Variants of a minibinder against a nitroreductase

The target was a nitroreductase from Actinomycetes, possibly a single domain of it.

Target sequence: MFRAPIPLYRWHLGWLLGGRMLLLTHTGRTSGLSRQVVLEVTGRDPRTGAYHLASGFGPGAQWYRNIQHTPRVTIQVGRRRMAAVARPLGPEESGRLMAVYALRHPRLARGLMRMCGLKTDGSAEDYHRIGRDHIPFVRVLPDQGPVSR

Starting binder sequence: SRLEELAREFRALHAEFEEVSRQASDTSDPAEFAELHQQLLSIHQKVATVRDQVRALGDDDSVEFLNLYLEAAALTIEAILQAFEAKQ

Backbone model:
Amino acid sequence: MFRAPIPLYRWHLGWLLGGRMLLLTHTGRTSGLSRQVVLEVTGRDPRTGAYHLASGFGPGAQWYRNIQHTPRVTIQVGRRRMAAVARPLGPEESGRLMAVYALRHPRLARGLMRMCGLKTDGSAEDYHRIGRDHIPFVRVLPDQGPVSR
Amino acid sequence: SRLEELAREFRALHAEFEEVSRQASDTSDPAEFAELHQQLLSIHQKVATVRDQVRALGDDDSVEFLNLYLEAAALTIEAILQAFEAKQ
């Protein structure tokens, strides 16, 4: 059995998805070792250039816990690899972002509920509750925002 | 339904993956590390199988979404496997 090089085909997959996926490199909170995870970009803040990520499996996910210990991360989106700072968002902000995500991408939101095993009535209020109570969001701000170059 | 069965299977595999990742973060024992590597290879193969089965179900919204997350999981596991091999 021969293993394919991960960066080669992973990089092509990121291009095909048009920046909807993000490779997050984070630091293990116990080991100090570099770890990677591929996550959906749920939204962008065009004013700051920040990316929004959801911890769909909840606050116990390893990457979510790791970025709280070591907020400095590297992200790769399409062709761009950037140093960044990750900051978890509070429950109300997570609720708002979940509701916005569900409004903009109702098909993806229904699929996310199925993947996570969560029930919803599909209303904006219920998606807000879900983001508040079950799916924390993270803001990732690249060091090289829209400031001049 | 078949899609719900596959989603449950993926959630179980994801939970296994999270536990393997947690144990790998907590251990420096080479024998335990080698065992965790083998568990991760097994999880990777199972995720790929679930992905292929979901793709075979066709084209509705839930199939497209579950495929996206299965692909993300497969890519994540592959990155971790590469890190395991770099340590050896």

All structures and outcomes described here are computed predictions, and none was measured in an experiment.

1. The predicted affinity conferred by S21R trailed that of the starting design, which remained the current lead. S21, in the binder's first helix, had only grazed target Q62, and with arginine there the binder could not be placed reliably. A long, charged side chain may have been hard to accommodate where a small polar one had sat.

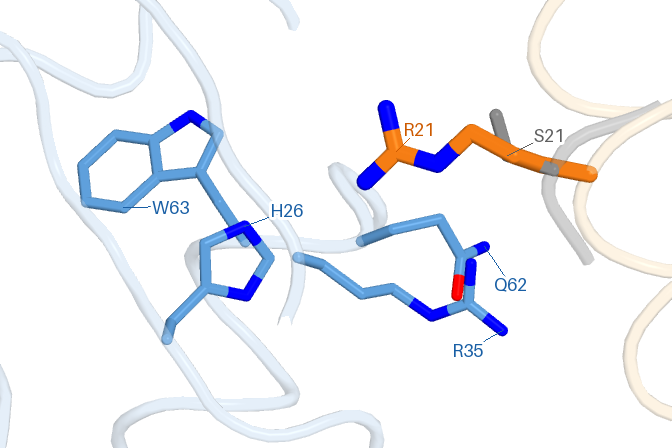
S21R near target H26, R35, Q62 and W63, with the old side chain in gray, the new one in orange and the target's residues in blue. Throughout, dashed lines are the polar contacts of just the one model drawn; a bond that most other predictions lack is treated as absent in the text.

2. The modelled interface after E85P was plausibly about as stable as before, and the change was not kept. E85, near the end of the binder's third helix, had formed a salt bridge with target R3. Proline made no lasting contact, while binder A72 gained one with target M21. The salt bridge appeared dispensable, and proline, usually disruptive within a helix, was perhaps tolerated because the chain was about to end.

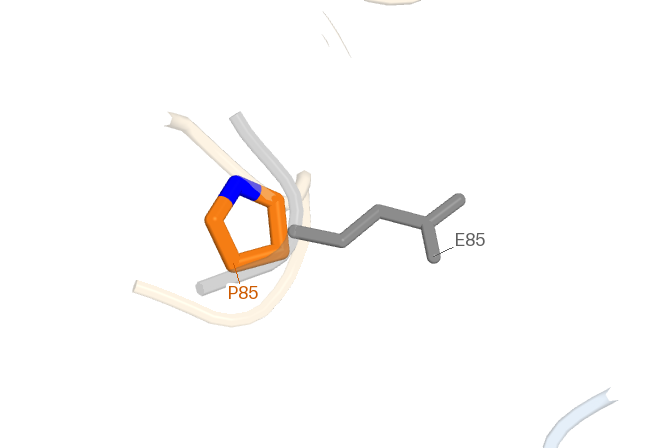
E85P, with the old binder laid onto the new pose and no target residue close enough to be drawn.

3. With F10Q, E78R and A79W, the binder was expected to bind less tightly than the current lead, and its position became uncertain. In the first helix, F10 had rested against target M115; in the third, E78 had paired with target R10 and A79 had brushed target Q36. The variant removed a hydrophobic ring, set like charges together and added bulk, any of which could have been responsible.

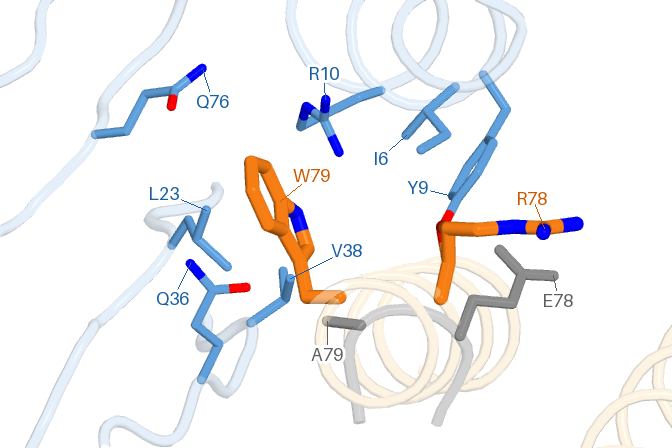
A79W and E78R, with target residues including R10, L23, Q36 and V38.

4. The computed affinity conferred by F65K, L75K and K87R fell below that of the current lead, with no dependable placement of the binder. All three sites lay in the third helix. F65 had covered L108, G111 and L112 on a target helix, L75 had lain along target R10, and K87 had touched target L33. Lysine may have been unwelcome against nonpolar residues or beside an arginine, but these effects were not separated.

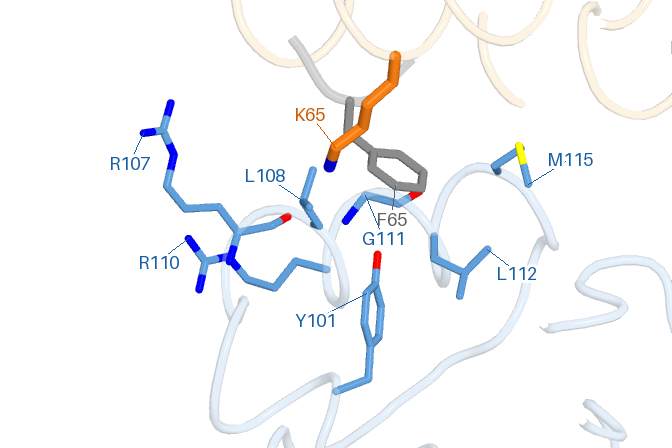
F65K on the earlier design's pose, with target L108, G111, L112 and M115 among the residues drawn.

5. After E18R, L68R and Y69K, the predicted interface was plausibly less stable, and no clear binding arrangement emerged. Binder E18 had hydrogen-bonded to the backbone of target Q62. In the third helix, L68 had leaned on target M21, while Y69 had hydrogen-bonded to target E40 and touched M115. Placing positive charges against these methionine surfaces may have cost more than the nearby E40 could repay.

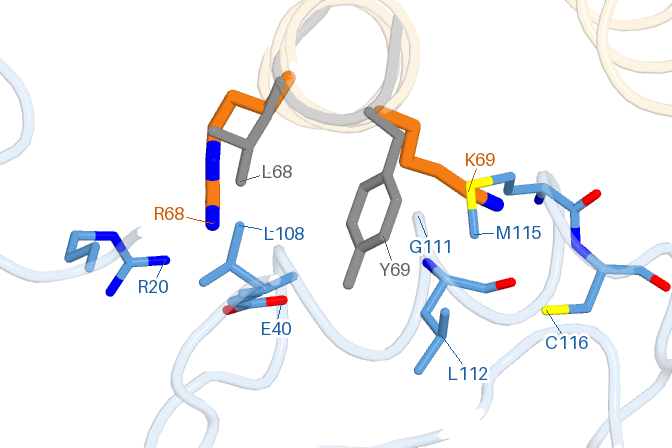
L68R and Y69K on the earlier design's pose, near target R20, E40, L108 and M115.

6. With H14T, L68A and E71M, the binder was expected to bind more weakly, and its location was again unresolved. Binder H14 had lain against F57 in a target loop, and L68 against M21 in a target strand; E71 had lacked a regular partner. Shortening the first two side chains probably reduced their reach, although no single change could be blamed.

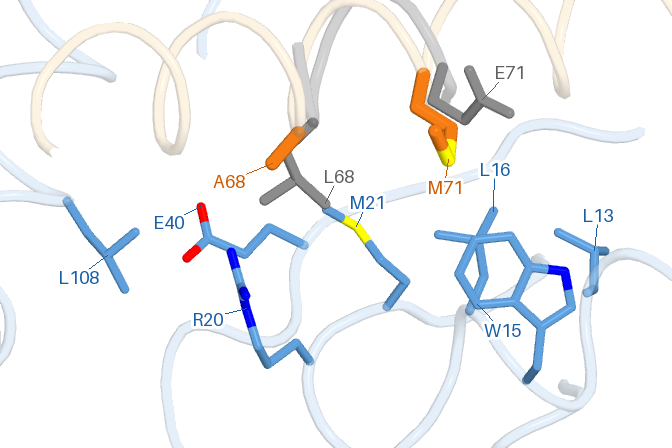
L68A and E71M, with target residues including W15, L16, R20 and M21.

7. The predicted affinity conferred by R22D roughly equalled that of the current lead, which was retained. R22, in the first helix, had rested on target Q62. Aspartate only skimmed target R29 and Q62, while the neighbouring binder S21 gained a hydrogen bond to target R35. That bond may have offset the lost packing; the charge reversal brought no evident net benefit.

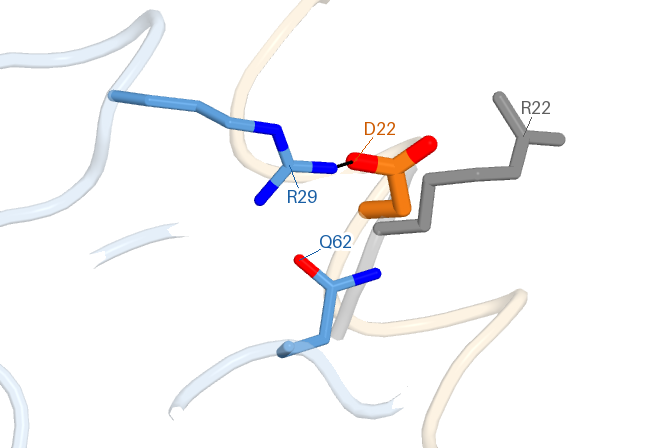
R22D beside target R29 and Q62.

8. The modelled interface after D61N, A72L and L75F was plausibly less stable, and the binder had no well-defined position. Along the third helix, D61 had formed a salt bridge with target R107, A72 had sat against target V38, and L75 had contacted target R10. Neutralizing the aspartate removed a charge pair, and the two larger side chains might have crowded the interface. Their separate contributions remained unknown.

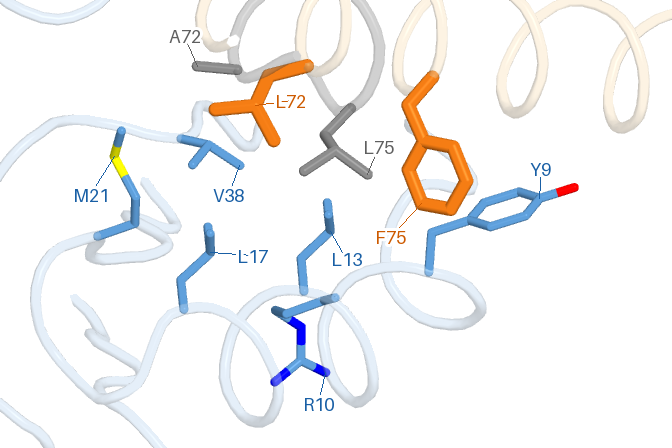
L75F and A72L, with target residues including R10, L17, M21 and V38.

9. With R11L, Y69F and L75M, the binder was expected to bind less tightly and could not be located with confidence. Binder R11 had hydrogen-bonded to the backbone of target R114 and stretched across M115, C116 and G117. Leucine could not supply that bond, and phenylalanine at binder position 69 lacked the hydroxyl for target E40. These losses offered a possible explanation, though replacing L75 beside target R10 could also have contributed.

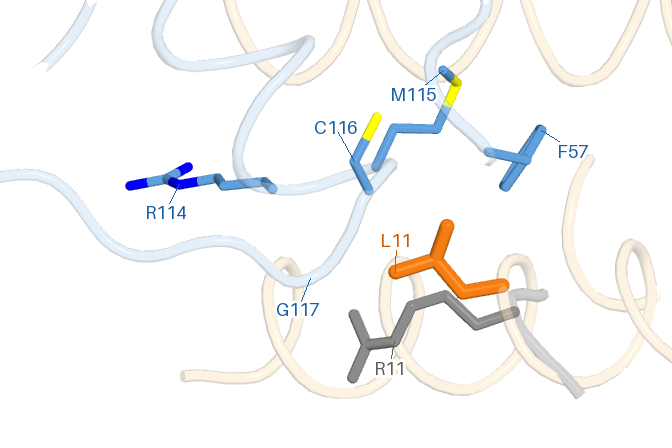
R11L beside target F57, R114, M115, C116 and G117.

10. The computed affinity conferred by S25Q, T76E and Q82R was about level with that of the current lead, and none was kept. Binder S25 had lightly touched target T30, S31 and R35, whereas glutamine hydrogen-bonded to target Q62. Glutamate at 76 preserved the threonine's contact with target V37 but lost its bond to the V38 backbone. Position 82 stayed marginal. Elsewhere, binder S21 gained a bond to target R35 and binder R22 left target Q62, so gains and losses may have cancelled.

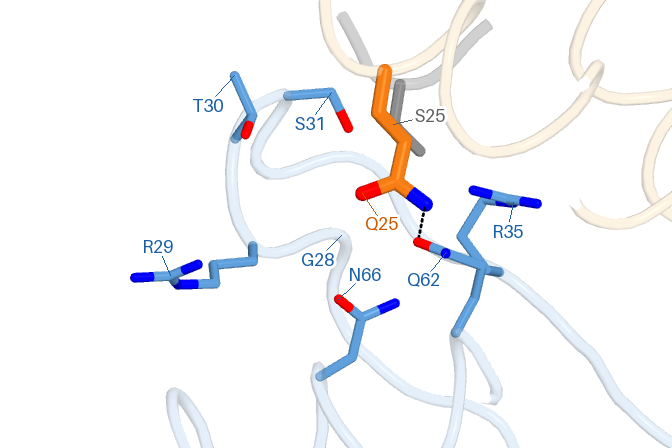
S25Q, with target residues including T30, S31, R35 and Q62.

11. The predicted interface after A24V was plausibly as stable as before, and the current lead stood. Both alanine and valine at this first-helix site made only glancing contact with target R35, so the added hydrophobic bulk apparently found little to cover. Binder Y69 gained packing against target E40, without appreciable effect.

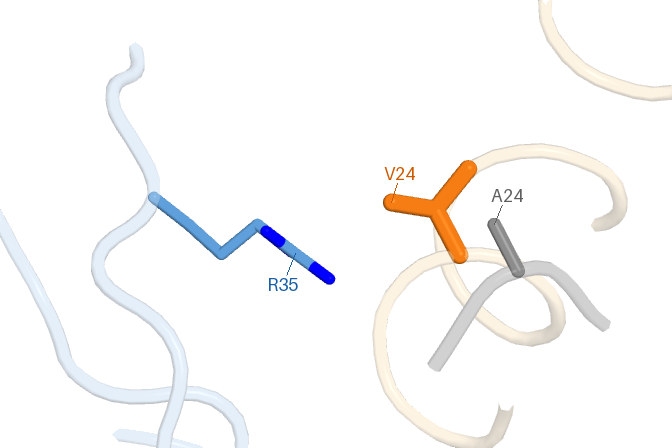
A24V beside target R35.

12. With F65Q, Y69L and E85D, the binder was expected to bind less tightly, and the model gave no trustworthy placement. The variant removed the third-helix rings that had met target L108, G111, L112, M115 and E40, and shortened the partner of target R3. Since variant 2 had tolerated losing the R3 salt bridge, the aromatic replacements, singly or together, were the likelier cause.

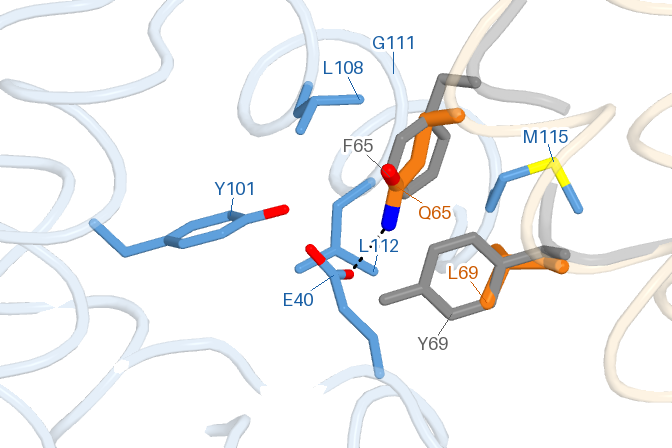
F65Q and Y69L, with target residues including E40, L108, L112 and M115.

13. The predicted affinity conferred by F65G far exceeded that of the current lead, and this variant became the new lead. Where phenylalanine had covered target L108, G111 and L112, glycine only skirted R107, L108 and G111. The binder shifted: its S62 met target R110, E64 met target L108 and L68 met target E40, while D61 lost its packing against target R107. Glycine offers little surface and usually weakens a helix, so the gain probably came from the repositioning that removal of the ring allowed.

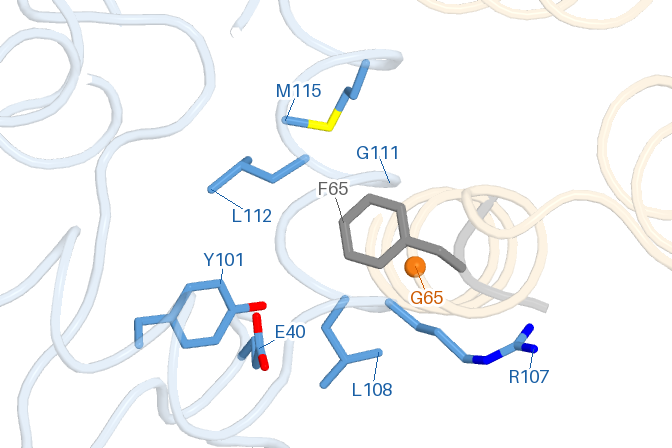
F65G, with target residues including R107, L108, G111, L112 and M115.

14. After D60P, the modelled interface was plausibly less stable than that of the current lead, which kept G65 and D60. At the start of the third helix, D60 had formed a salt bridge with target R114, whereas proline merely brushed target R107. Binder S62 also lost its contact with target R110 and its hydrogen bond to R114. A new salt bridge between binder D61 and target R107 apparently did not compensate.

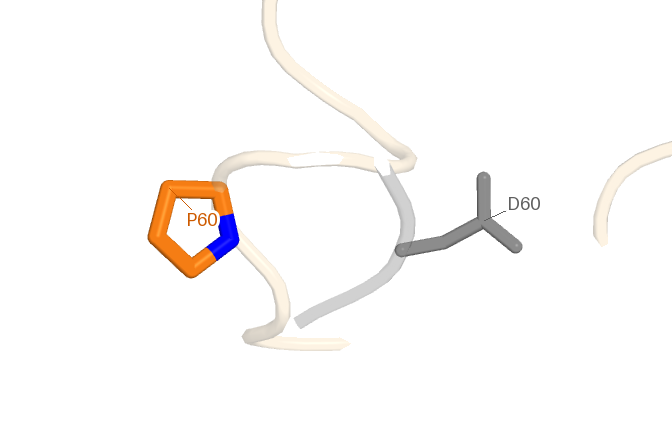
D60P, with the old binder laid onto the new pose and no target residue near enough to be shown.

15. With H44Y, the binder was expected to bind about as tightly as the current lead, and the change was not adopted. H44, in the second helix, had been in faint contact with target Y9, and tyrosine settled against target I6. This extra nonpolar contact seemed too peripheral to matter.

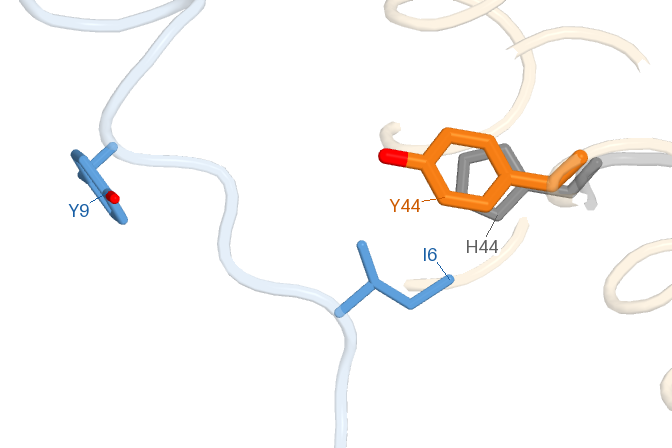
H44Y beside target I6 and Y9.

16. The computed affinity conferred by H37Y, R51I and A79Y fell far short of that of the current lead. Second-helix positions 37 and 51 had no persistent target contacts before or after. A79 had touched target Q36, and tyrosine extended to L8, L23 and V38 as well. However, binder S62 lost target R110 and R114, and binder E64 lost target L108, although D61 regained packing with target R107. The ring may have displaced the third helix, but effects of the other changes on the fold could not be excluded.

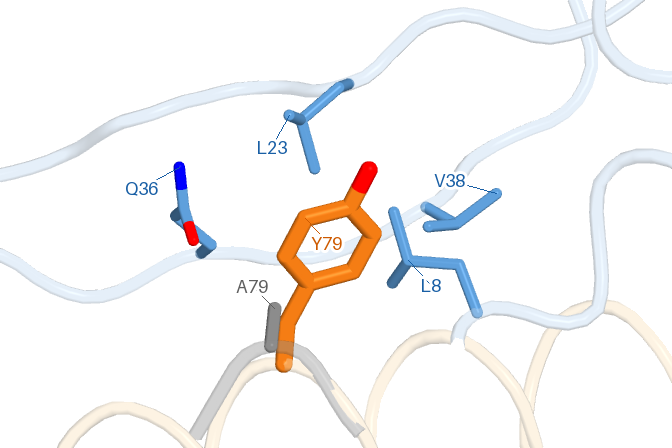
A79Y among target L8, L23, Q36 and V38.

17. The predicted interface after L41E, E71R and A79F was plausibly much less stable, leaving the current lead in place. Binder position 41 had no steady partner in either form. E71 had hydrogen-bonded to target H12 and touched W15, but arginine held neither, and binder L68 also lost W15. Phenylalanine at 79 exchanged target Q36 for W11, L23 and V38. Every variant with an aromatic residue at 79 had fared worse, suggesting limited room, although each carried other changes.

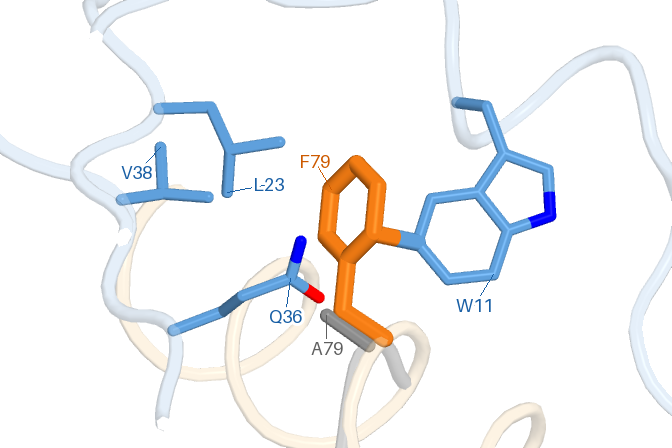
A79F among target W11, L23, Q36 and V38.

18. With E19D, G65F and E71K, the binder was expected to bind far more tightly than the current lead, and all three changes were kept. Position 19, previously without a partner, now grazed target Q62. The restored F65 covered target G111, L112 and M115, and K71 lay against target M21 in place of the glutamate's contacts with H12 and W15. The binder shifted again: its A7 moved from target R114 to M115, R22 and S25 reached target R35, and R11 gave up its bond to the R114 backbone and its packing on M115. The ring apparently suited this new position, though no change could be credited alone.

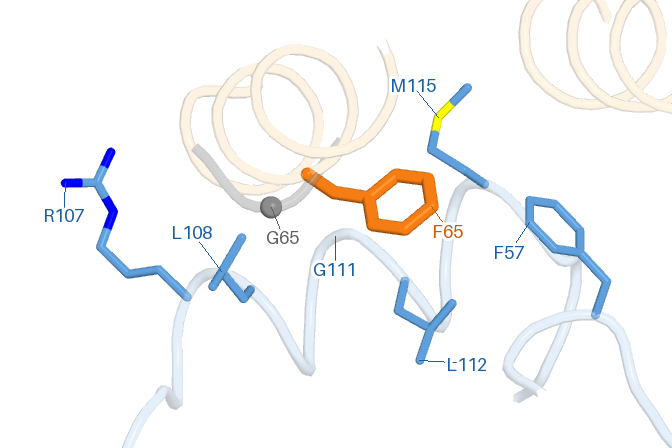
G65F, with target residues including F57, L108, G111, L112 and M115.

Variant 18 was the best design overall, with a confidently modelled interface and predicted binding far stronger than at the start. Because position 65 had returned to phenylalanine, it differed from the starting binder only by E19D and E71K, whose separate effects were never examined.

Final binder sequence: SRLEELAREFRALHAEFEDVSRQASDTSDPAEFAELHQQLLSIHQKVATVRDQVRALGDDDSVEFLNLYLKAAALTIEAILQAFEAKQ

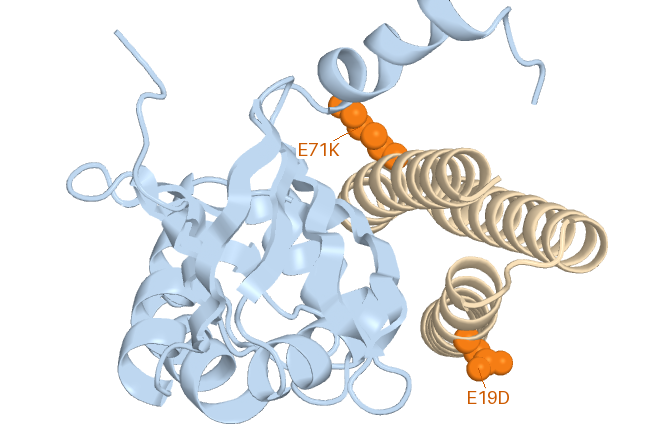
The final complex, with the target in pale blue, the binder in pale orange and the side chains that differ from the start as orange spheres.

For this target, the predictions favored a largely nonpolar face formed by the binder's first and third helices. Binder A7, F10, S62, F65 and L66 surrounded target M115, while F10, H14 and Y69 met target F57. Binder L68, A72, L75 and the hydrocarbon stem of K71 gathered around target M21, with L75 also reaching L16, L17 and V38. Position 65 depended on context: glycine was favored in one placement and phenylalanine in another.

Around this face, the models favored acidic side chains opposite basic ones. Binder D59, D61 and E64 engaged the target's cluster of R107, R110 and R114, while binder D26 paired with target R35 and binder E4 with target K119. Binder R11, E18 and T76 supplied hydrogen bonds to the target backbone at M115, Q62 and V38, respectively.

The predictions argued against arginine at binder position 21 and proline at 60. Less directly, because the changes came in groups, they disfavored aromatic bulk at 79 and charged or polar replacements at 10, 65, 68, 69 and 75. Changes at 22, 24, 44 and 85 made little difference in the designs that carried them. The large predicted gains came with shifts of the whole binder, whereas adding local contacts was not enough.